# Nanobody variants against a Pseudoalteromonas luteoviolacea carrier domain-containing protein

Target sequence: MINKEQVTDIVYNAICAYLDVERAELSDTSQLEDEWQLDSTEMVCVAVDMEKELGFKLRGLKFSELETISDVINEVLRIADLHEAQERAAEVV

Starting nanobody (both chains are numbered sequentially): QVQLQESGGGLVQPGGSLRLSCAASGSGSPPLVMGWYRQPPGKQREWVATILIDGYPYYADSVKGRFAISRDNAKNTVYLQMNDLKPEDTAVYYCNALDGRARSWGQGTQVTVSS

Here is the predicted structure of the unmutated complex.
Amino acid sequence: MINKEQVTDIVYNAICAYLDVERAELSDTSQLEDEWQLDSTEMVCVAVDMEKELGFKLRGLKFSELETISDVINEVLRIADLHEAQERAAEVV
Amino acid sequence: QVQLQESGGGLVQPGGSLRLSCAASGSGSPPLVMGWYRQPPGKQREWVATILIDGYPYYADSVKGRFAISRDNAKNTVYLQMNDLKPEDTAVYYCNALDGRARSWGQGTQVTVSS
Repeated sequence: MINKEQVTDIVYNAICAYLDVERAELSDTSQLEDEWQLDSTEMVCVAVDMEKELGFKLRGLKFSELETISDVINEVLRIADLHEAQERAAEVV
Repeated sequence: QVQLQESGGGLVQPGGSLRLSCAASGSGSPPLVMGWYRQPPGKQREWVATILIDGYPYYADSVKGRFAISRDNAKNTVYLQMNDLKPEDTAVYYCNALDGRARSWGQGTQVTVSS
């Protein structure tokens, strides 16, 4: 089960690696596009990198609604919860 | 370096359709991510759609349901089918490709939606 702390670390690590910055330069309220010029297409690339660490695809991510790092964390958590529910349903069969 | 060439722009009436194409050259393999941005008159460039190498698409809310992005990796080409066009879709449309941090832009193609 992936928790918020693990998702937070995965999100920060992926964004830091893409921007080539230290984690201390970012916060949950950091503005992706307005502050860091990280647009929706670049966030698709960041999401692909997160998928490698998560072990599942981040299909259905609503990039146009992601304004802050907190928004990314919450959206990834939502998808992770859906993925876990699908995995548990498959295990019952 | 990847070079991008857009085509298919033009003048169309509201409710009409256009199909944009963007051919990529100068690289041996298809880019991981390709997509479209647009710049309306007097406004900043805005995201329209993105497509992954496996064909999975993402859309801006303003075009979802009206535009369809697709790609042909054998031809290194991305397409944007634009249906039910509105005056607010008037813009210069730019193709882009992104492979890691390596970003390339096309020169743009004008789309004008006017009665």

All structures and outcomes here are computed predictions of the binding interface, not measurements.

## 1. Position 50

Q: What does T to N at position 50, in the binder's CDR2, do?

A: It is predicted to be very harmful. T50 hydrogen-bonds to target T41 and packs against T41 and V44. Asparagine is polar but lacks threonine's methyl group, so it may fit poorly here. The variant has no reliable modelled pose.

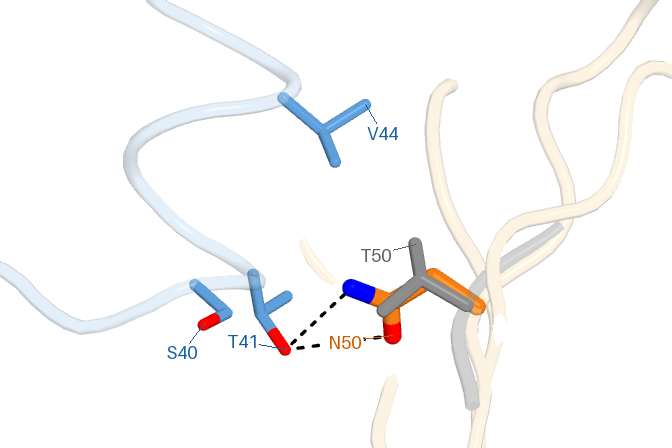
T to N at position 50 near target T41 and V44, with the old side chain gray, the new one orange and target residues blue. Throughout, dashed lines are the polar contacts of just the one model drawn; the text counts only contacts that most of the models share.

## 2. Position 103

Q: How does R to N at position 103, in CDR3, fare?

A: A large drop in affinity is expected. R103 forms salt bridges with target D39 and E42, which short, neutral asparagine cannot replace. The binder can no longer be placed with confidence.

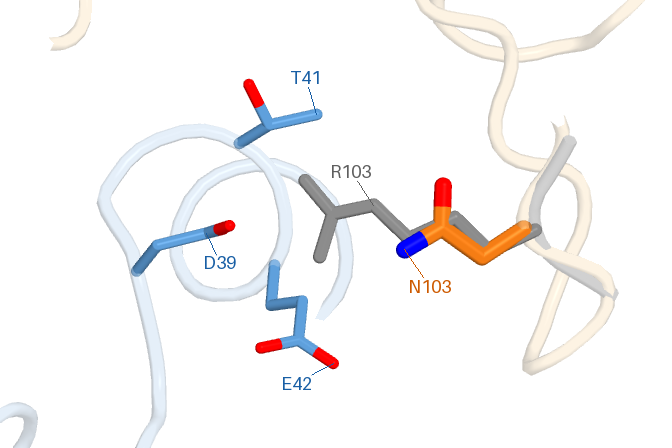
R to N at position 103, with target D39 and E42.

## 3. Positions 58 and 100

Q: What follows from Y to E at position 58 with G to R at position 100?

A: The pair is predicted to be very harmful. Y58 rests on target V44 and F63 and hydrogen-bonds to the target's L58 backbone, while G100 only grazes target Y18 and C45. Charge on a hydrophobic patch or bulk at position 100 could be responsible, but no dependable pose emerges.

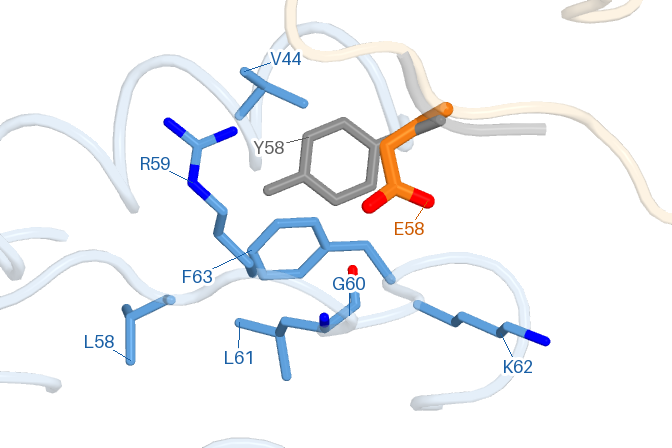
Y to E at position 58, with target V44, L58 and F63.

## 4. Position 52

Q: What about L to V at position 52, in CDR2?

A: This is expected to enhance affinity. The side chain trades target V44 for V48, and binder D54 gains a salt bridge to target K57, although R103 loses its bridge to E42. The smaller residue may let the loop settle better. This variant becomes the parent sequence.

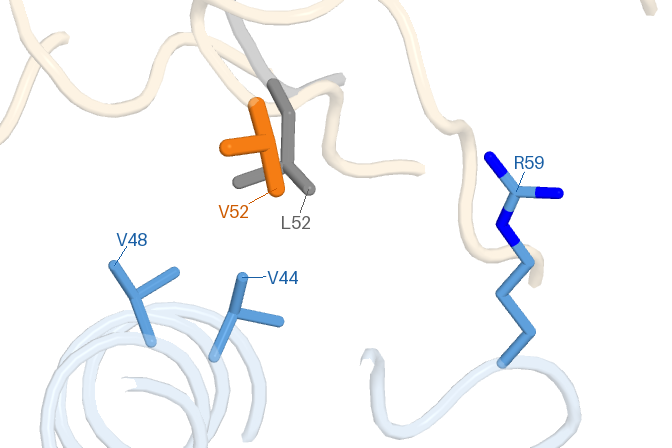
L to V at position 52, with target V44 and V48.

## 5. Position 103

Q: How does the binder respond to R to P at position 103?

A: The substitution is predicted to be severely harmful. Proline gives up the salt bridge to target D39 and scarcely reaches E42, and binder R101 stops packing on target Y18. Losing the positive charge is a likely cause, and proline may also distort CDR3.

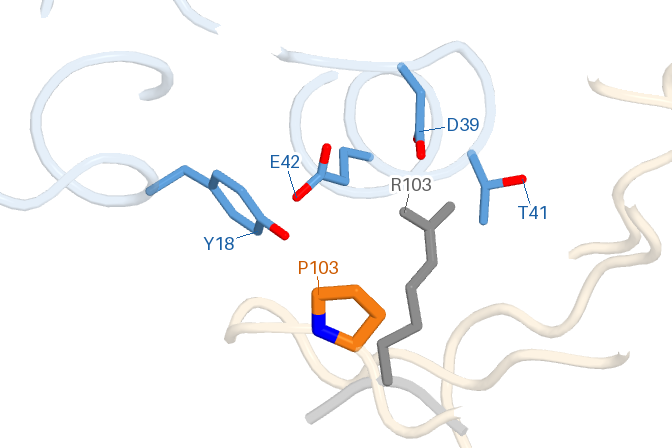
R to P at position 103, with target Y18, D39 and E42.

## 6. Position 98

Q: What is the effect of L to F at position 98, in CDR3?

A: Affinity is expected to fall sharply. L98 lies against target T41, E42 and C45, where a rigid aromatic ring may be too bulky. The model finds no convincing pose.

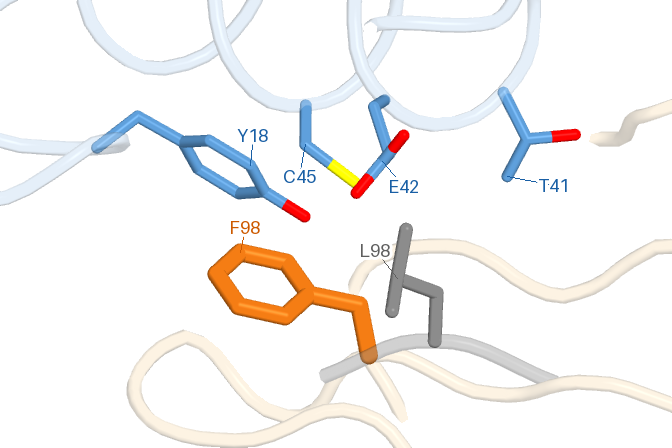
L to F at position 98, with target T41, E42 and C45.

## 7. Positions 101 and 103

Q: What happens with R to I at position 101 and R to K at position 103?

A: Together they are predicted to be very harmful. I101 loses arginine's packing on target Y18 and the hydrogen bond to its backbone. K103 keeps the salt bridge to target D39 and adds E42. That points toward position 101, though neither substitution is tested alone.

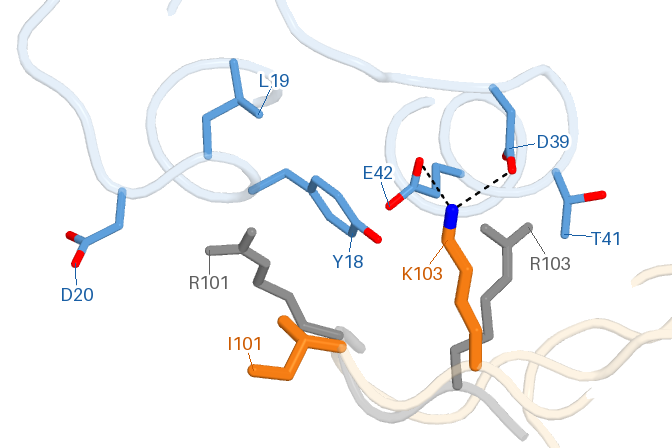
R to I at position 101 and R to K at position 103, with target Y18, D39 and E42.

## 8. Positions 57 and 101

Q: How do P to G at position 57 and R to K at position 101 fare?

A: They are predicted to be helpful. K101 holds target Y18 as arginine did, and position 57 has no lasting contact before or after. Binder T50 regains packing on target T41, and R103 its bridge to E42. A more flexible CDR2 or a slimmer residue at 101 could explain this. Both substitutions enter the parent sequence.

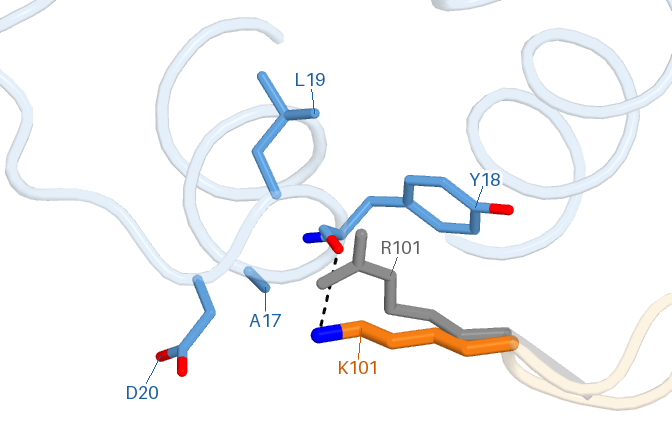
R to K at position 101, with target A17 and Y18.

## 9. Positions 56 and 101

Q: What comes of Y to G at position 56 with K to R at position 101?

A: The pair is predicted to be harmless, with no real gain. G56 loses tyrosine's packing on target R59 and hydrogen bond to the G60 backbone. R101 swaps a hydrogen bond to target Y18 for a salt bridge to E42, and binder Y58 gains contacts with target V48 and E51. Gains and losses seem to cancel, and the parent sequence stays.

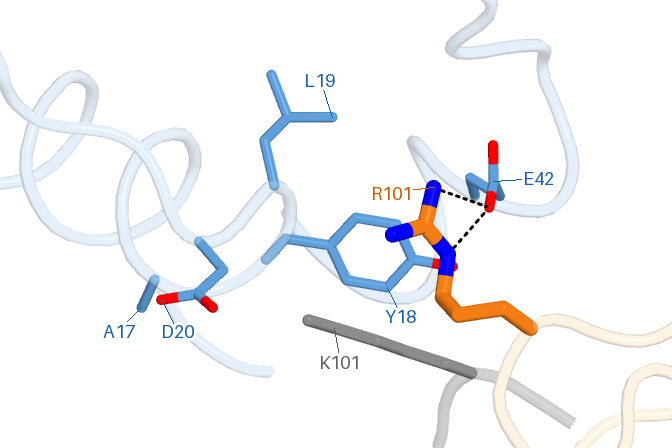
K to R at position 101, with target Y18 and E42.

## 10. Positions 33 and 56

Q: What do V to A at position 33, in CDR1, and Y to V at position 56 do?

A: They are expected to reduce affinity greatly. A33 only brushes target C45, where valine packed, and V56 loses target R59 and G60. Binder D54's salt bridge to R59 also goes. Both smaller side chains probably leave gaps.

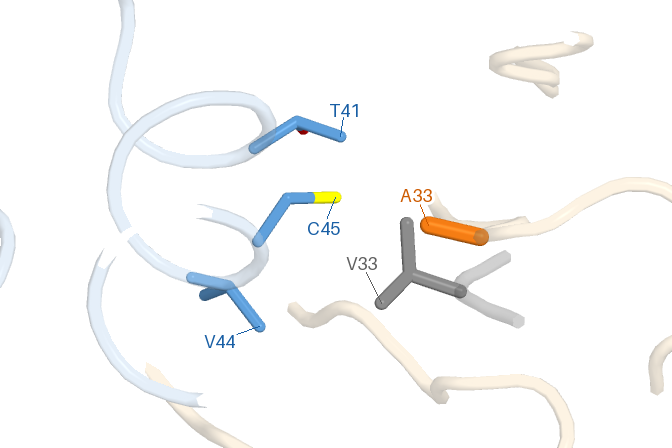
V to A at position 33, with target T41, V44 and C45.

## 11. Position 56

Q: What does Y to G at position 56 do alone?

A: It is predicted to be harmful. Glycine hardly meets target R59 and loses the G60 hydrogen bond, while binder V33, T50 and V52 lose packing on the target helix. Since variant 9 breaks even from the same parent sequence, its R101 apparently offsets this loss.

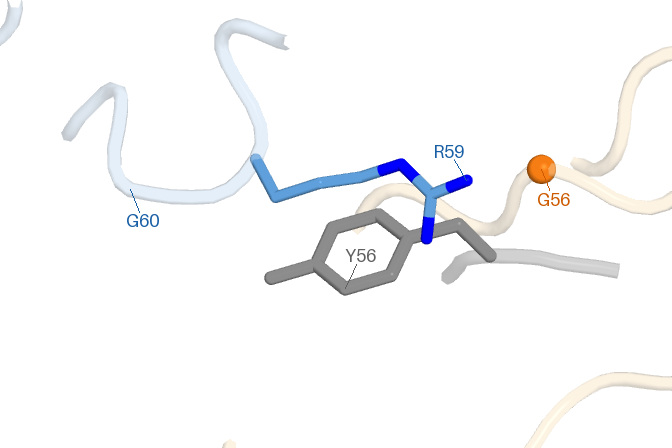
Y to G at position 56, with target R59 and G60.

## 12. Positions 98 and 102

Q: What about L to M at position 98 with A to R at position 102?

A: This combination is expected to enhance affinity. M98 keeps target T41 and C45 but leaves E42, and position 102 makes no persistent contact either way. Binder L32 now packs on target V48, V33 on V44, and K101 hydrogen-bonds to the A17 backbone. Flexible methionine may allow closer seating, though its share is not isolated. The pair joins the parent sequence.

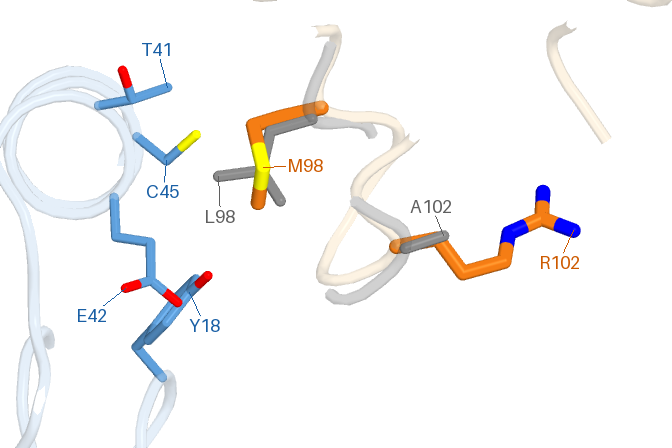
L to M at position 98 and A to R at position 102, with target T41, E42 and C45.

## 13. Position 58

Q: How does Y to W at position 58 compare?

A: It is predicted to be harmless, leaving affinity about level. Tryptophan still covers target V44 and F63, adds R59, and hydrogen-bonds to the backbone of L61 instead of L58. Binder L32 and V52 lose target V48, perhaps offsetting the gain. The parent sequence keeps tyrosine.

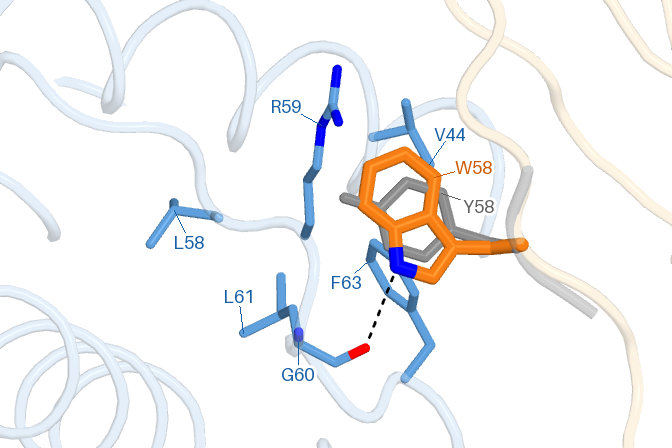
Y to W at position 58, with target V44, R59, L61 and F63.

## 14. Positions 98 and 101

Q: What results from M to L at position 98 and K to R at position 101?

A: These reversions are expected to reduce affinity. L98 regains target E42, but R101 lacks lysine's hydrogen bond to target A17, and binder V33 leaves target V44. At least one of M98 and K101 seems to suit this surface better.

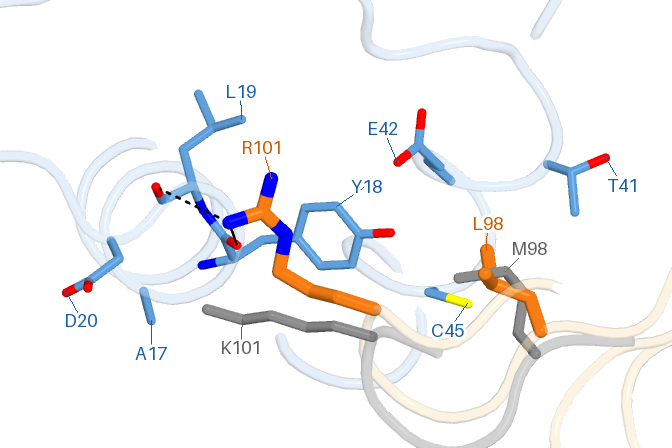
M to L at position 98 and K to R at position 101, with target A17, Y18, E42 and C45.

## 15. Positions 32 and 103

Q: How do L to F at position 32 and R to S at position 103 perform?

A: The prediction is that they are very harmful. F32 packs on target V48 as leucine did, but S103 loses the salt bridges to target D39 and E42, and binder K101 releases target Y18. Serine is the likelier cause, given variants 2 and 5.

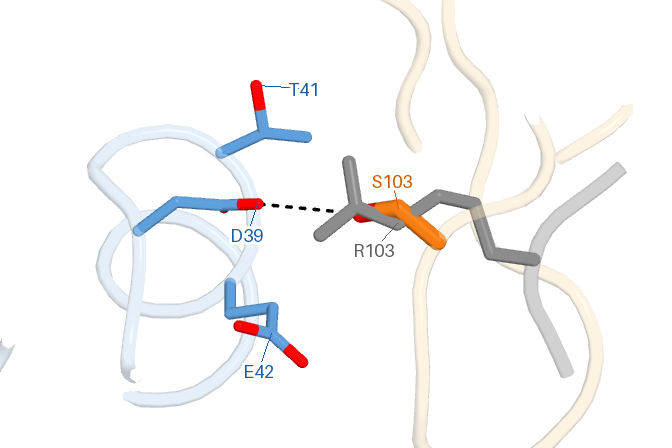
R to S at position 103, with target D39 and E42.

## 16. Positions 54 and 56

Q: What do D to Y at position 54 and Y to Q at position 56 bring?

A: Reduced affinity is expected. Y54 contacts target E51 and K57 but gives up aspartate's salt bridges to K57 and R59. Q56 packs on and hydrogen-bonds to target R59 but loses G60. Neutral contacts may not make up for the lost charge pairing.

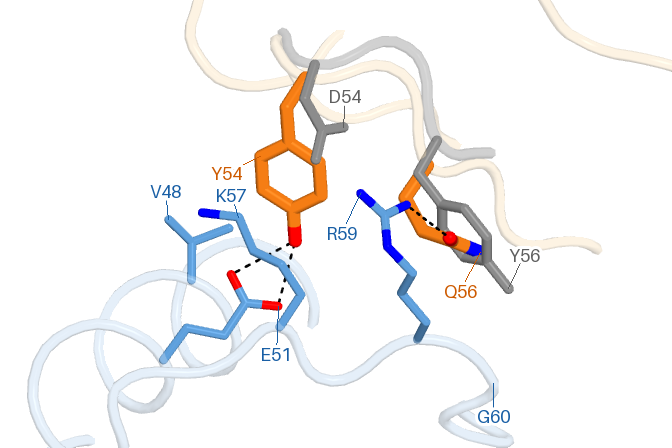
D to Y at position 54 and Y to Q at position 56, with target E51, K57, R59 and G60.

## 17. Positions 50 and 58

Q: What follows from T to N at position 50 with Y to G at position 58?

A: This variant is predicted to be severely harmful. It repeats variant 1's substitution beside target T41 and removes the ring covering target V44 and F63. No trustworthy pose results, so glycine's own cost is unclear.

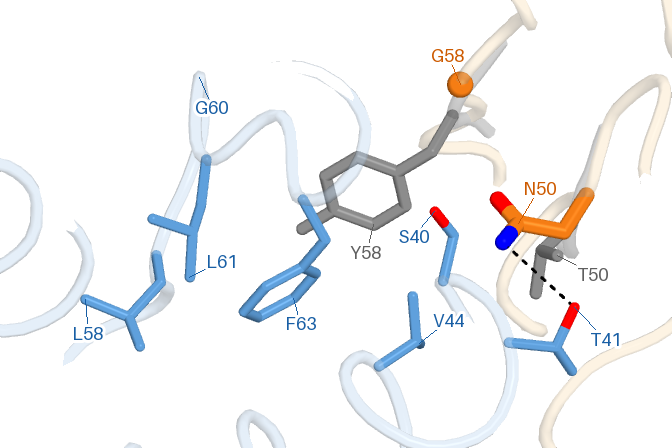
T to N at position 50 and Y to G at position 58, with target T41, V44 and F63.

## 18. Positions 52 and 96

Q: What about V to M at position 52 with N to E at position 96, in CDR3?

A: They are expected to reduce affinity steeply. M52 shifts from target V48 to V44, and binder W47 loses target F63. E96 hydrogen-bonds to target T41, which asparagine only grazed, but sits near the negative D39. Repulsion, extra length at 52, or both may be to blame.

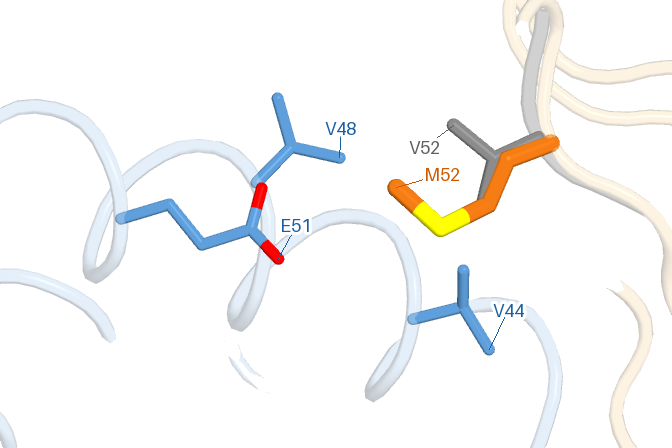
V to M at position 52, with target V44 and V48.

## 19. Positions 101 and 103

Q: What happens with K to R at position 101 and R to S at position 103?

A: The pair is predicted to be very harmful. R101 only skims target A17 and Y18, where lysine hydrogen-bonded, and S103 loses target D39 and E42. An arginine at 101 apparently cannot stand in for the one at 103.

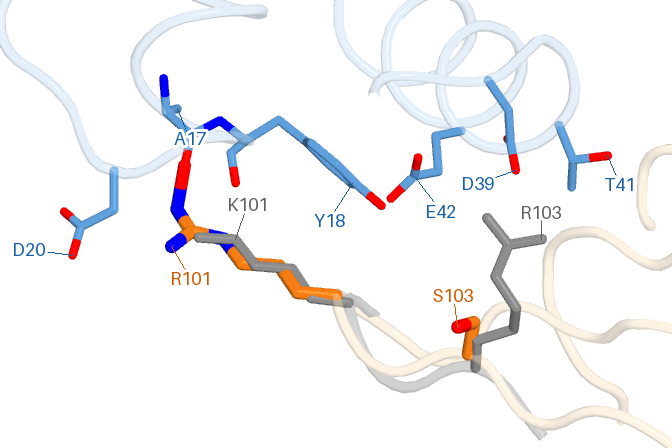
K to R at position 101 and R to S at position 103, with target A17, Y18, D39 and E42.

## What the predictions favor

The best design is variant 12, with a confidently modelled interface and much higher expected affinity than the start. It carries L to V at position 52, P to G at position 57, L to M at position 98, R to K at position 101 and A to R at position 102.

Its sequence: QVQLQESGGGLVQPGGSLRLSCAASGSGSPPLVMGWYRQPPGKQREWVATIVIDGYGYYADSVKGRFAISRDNAKNTVYLQMNDLKPEDTAVYYCNAMDGKRRSWGQGTQVTVSS

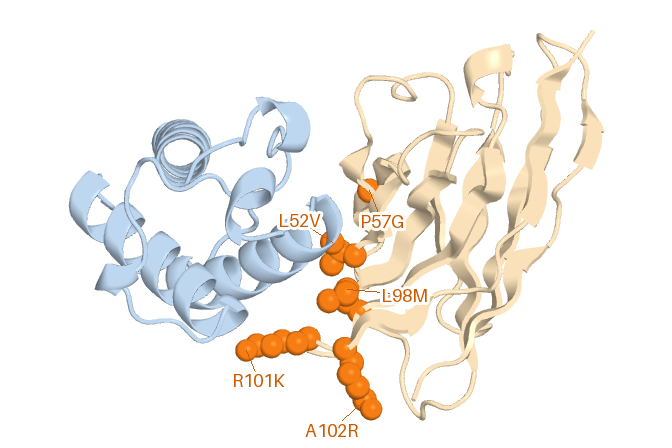
The final complex, with the target pale blue, the binder pale orange and side chains that differ from the start as orange spheres.

Along the target helix from T41 to V48, the predictions favor modestly sized binder side chains: L32, V33, T50, V52 and M98. Beside target V44 and F63, they favor an aromatic residue at position 58, either Y or W. Framework Y37 and W47 also contact the target but are never varied.

Around that core, the favored design pairs charges, with binder R103 facing target D39 and E42, and binder D54 facing target K57 and R59. Binder Y56 rests on target R59, and K101 donates hydrogen bonds to the target's A17 and Y18 backbone.

The predictions argue against a neutral residue at 103, asparagine at 50, phenylalanine at 98 and glycine alone at 56. Isoleucine at 101 and glutamate at 96 also look unfavorable, though each appears only in a pair.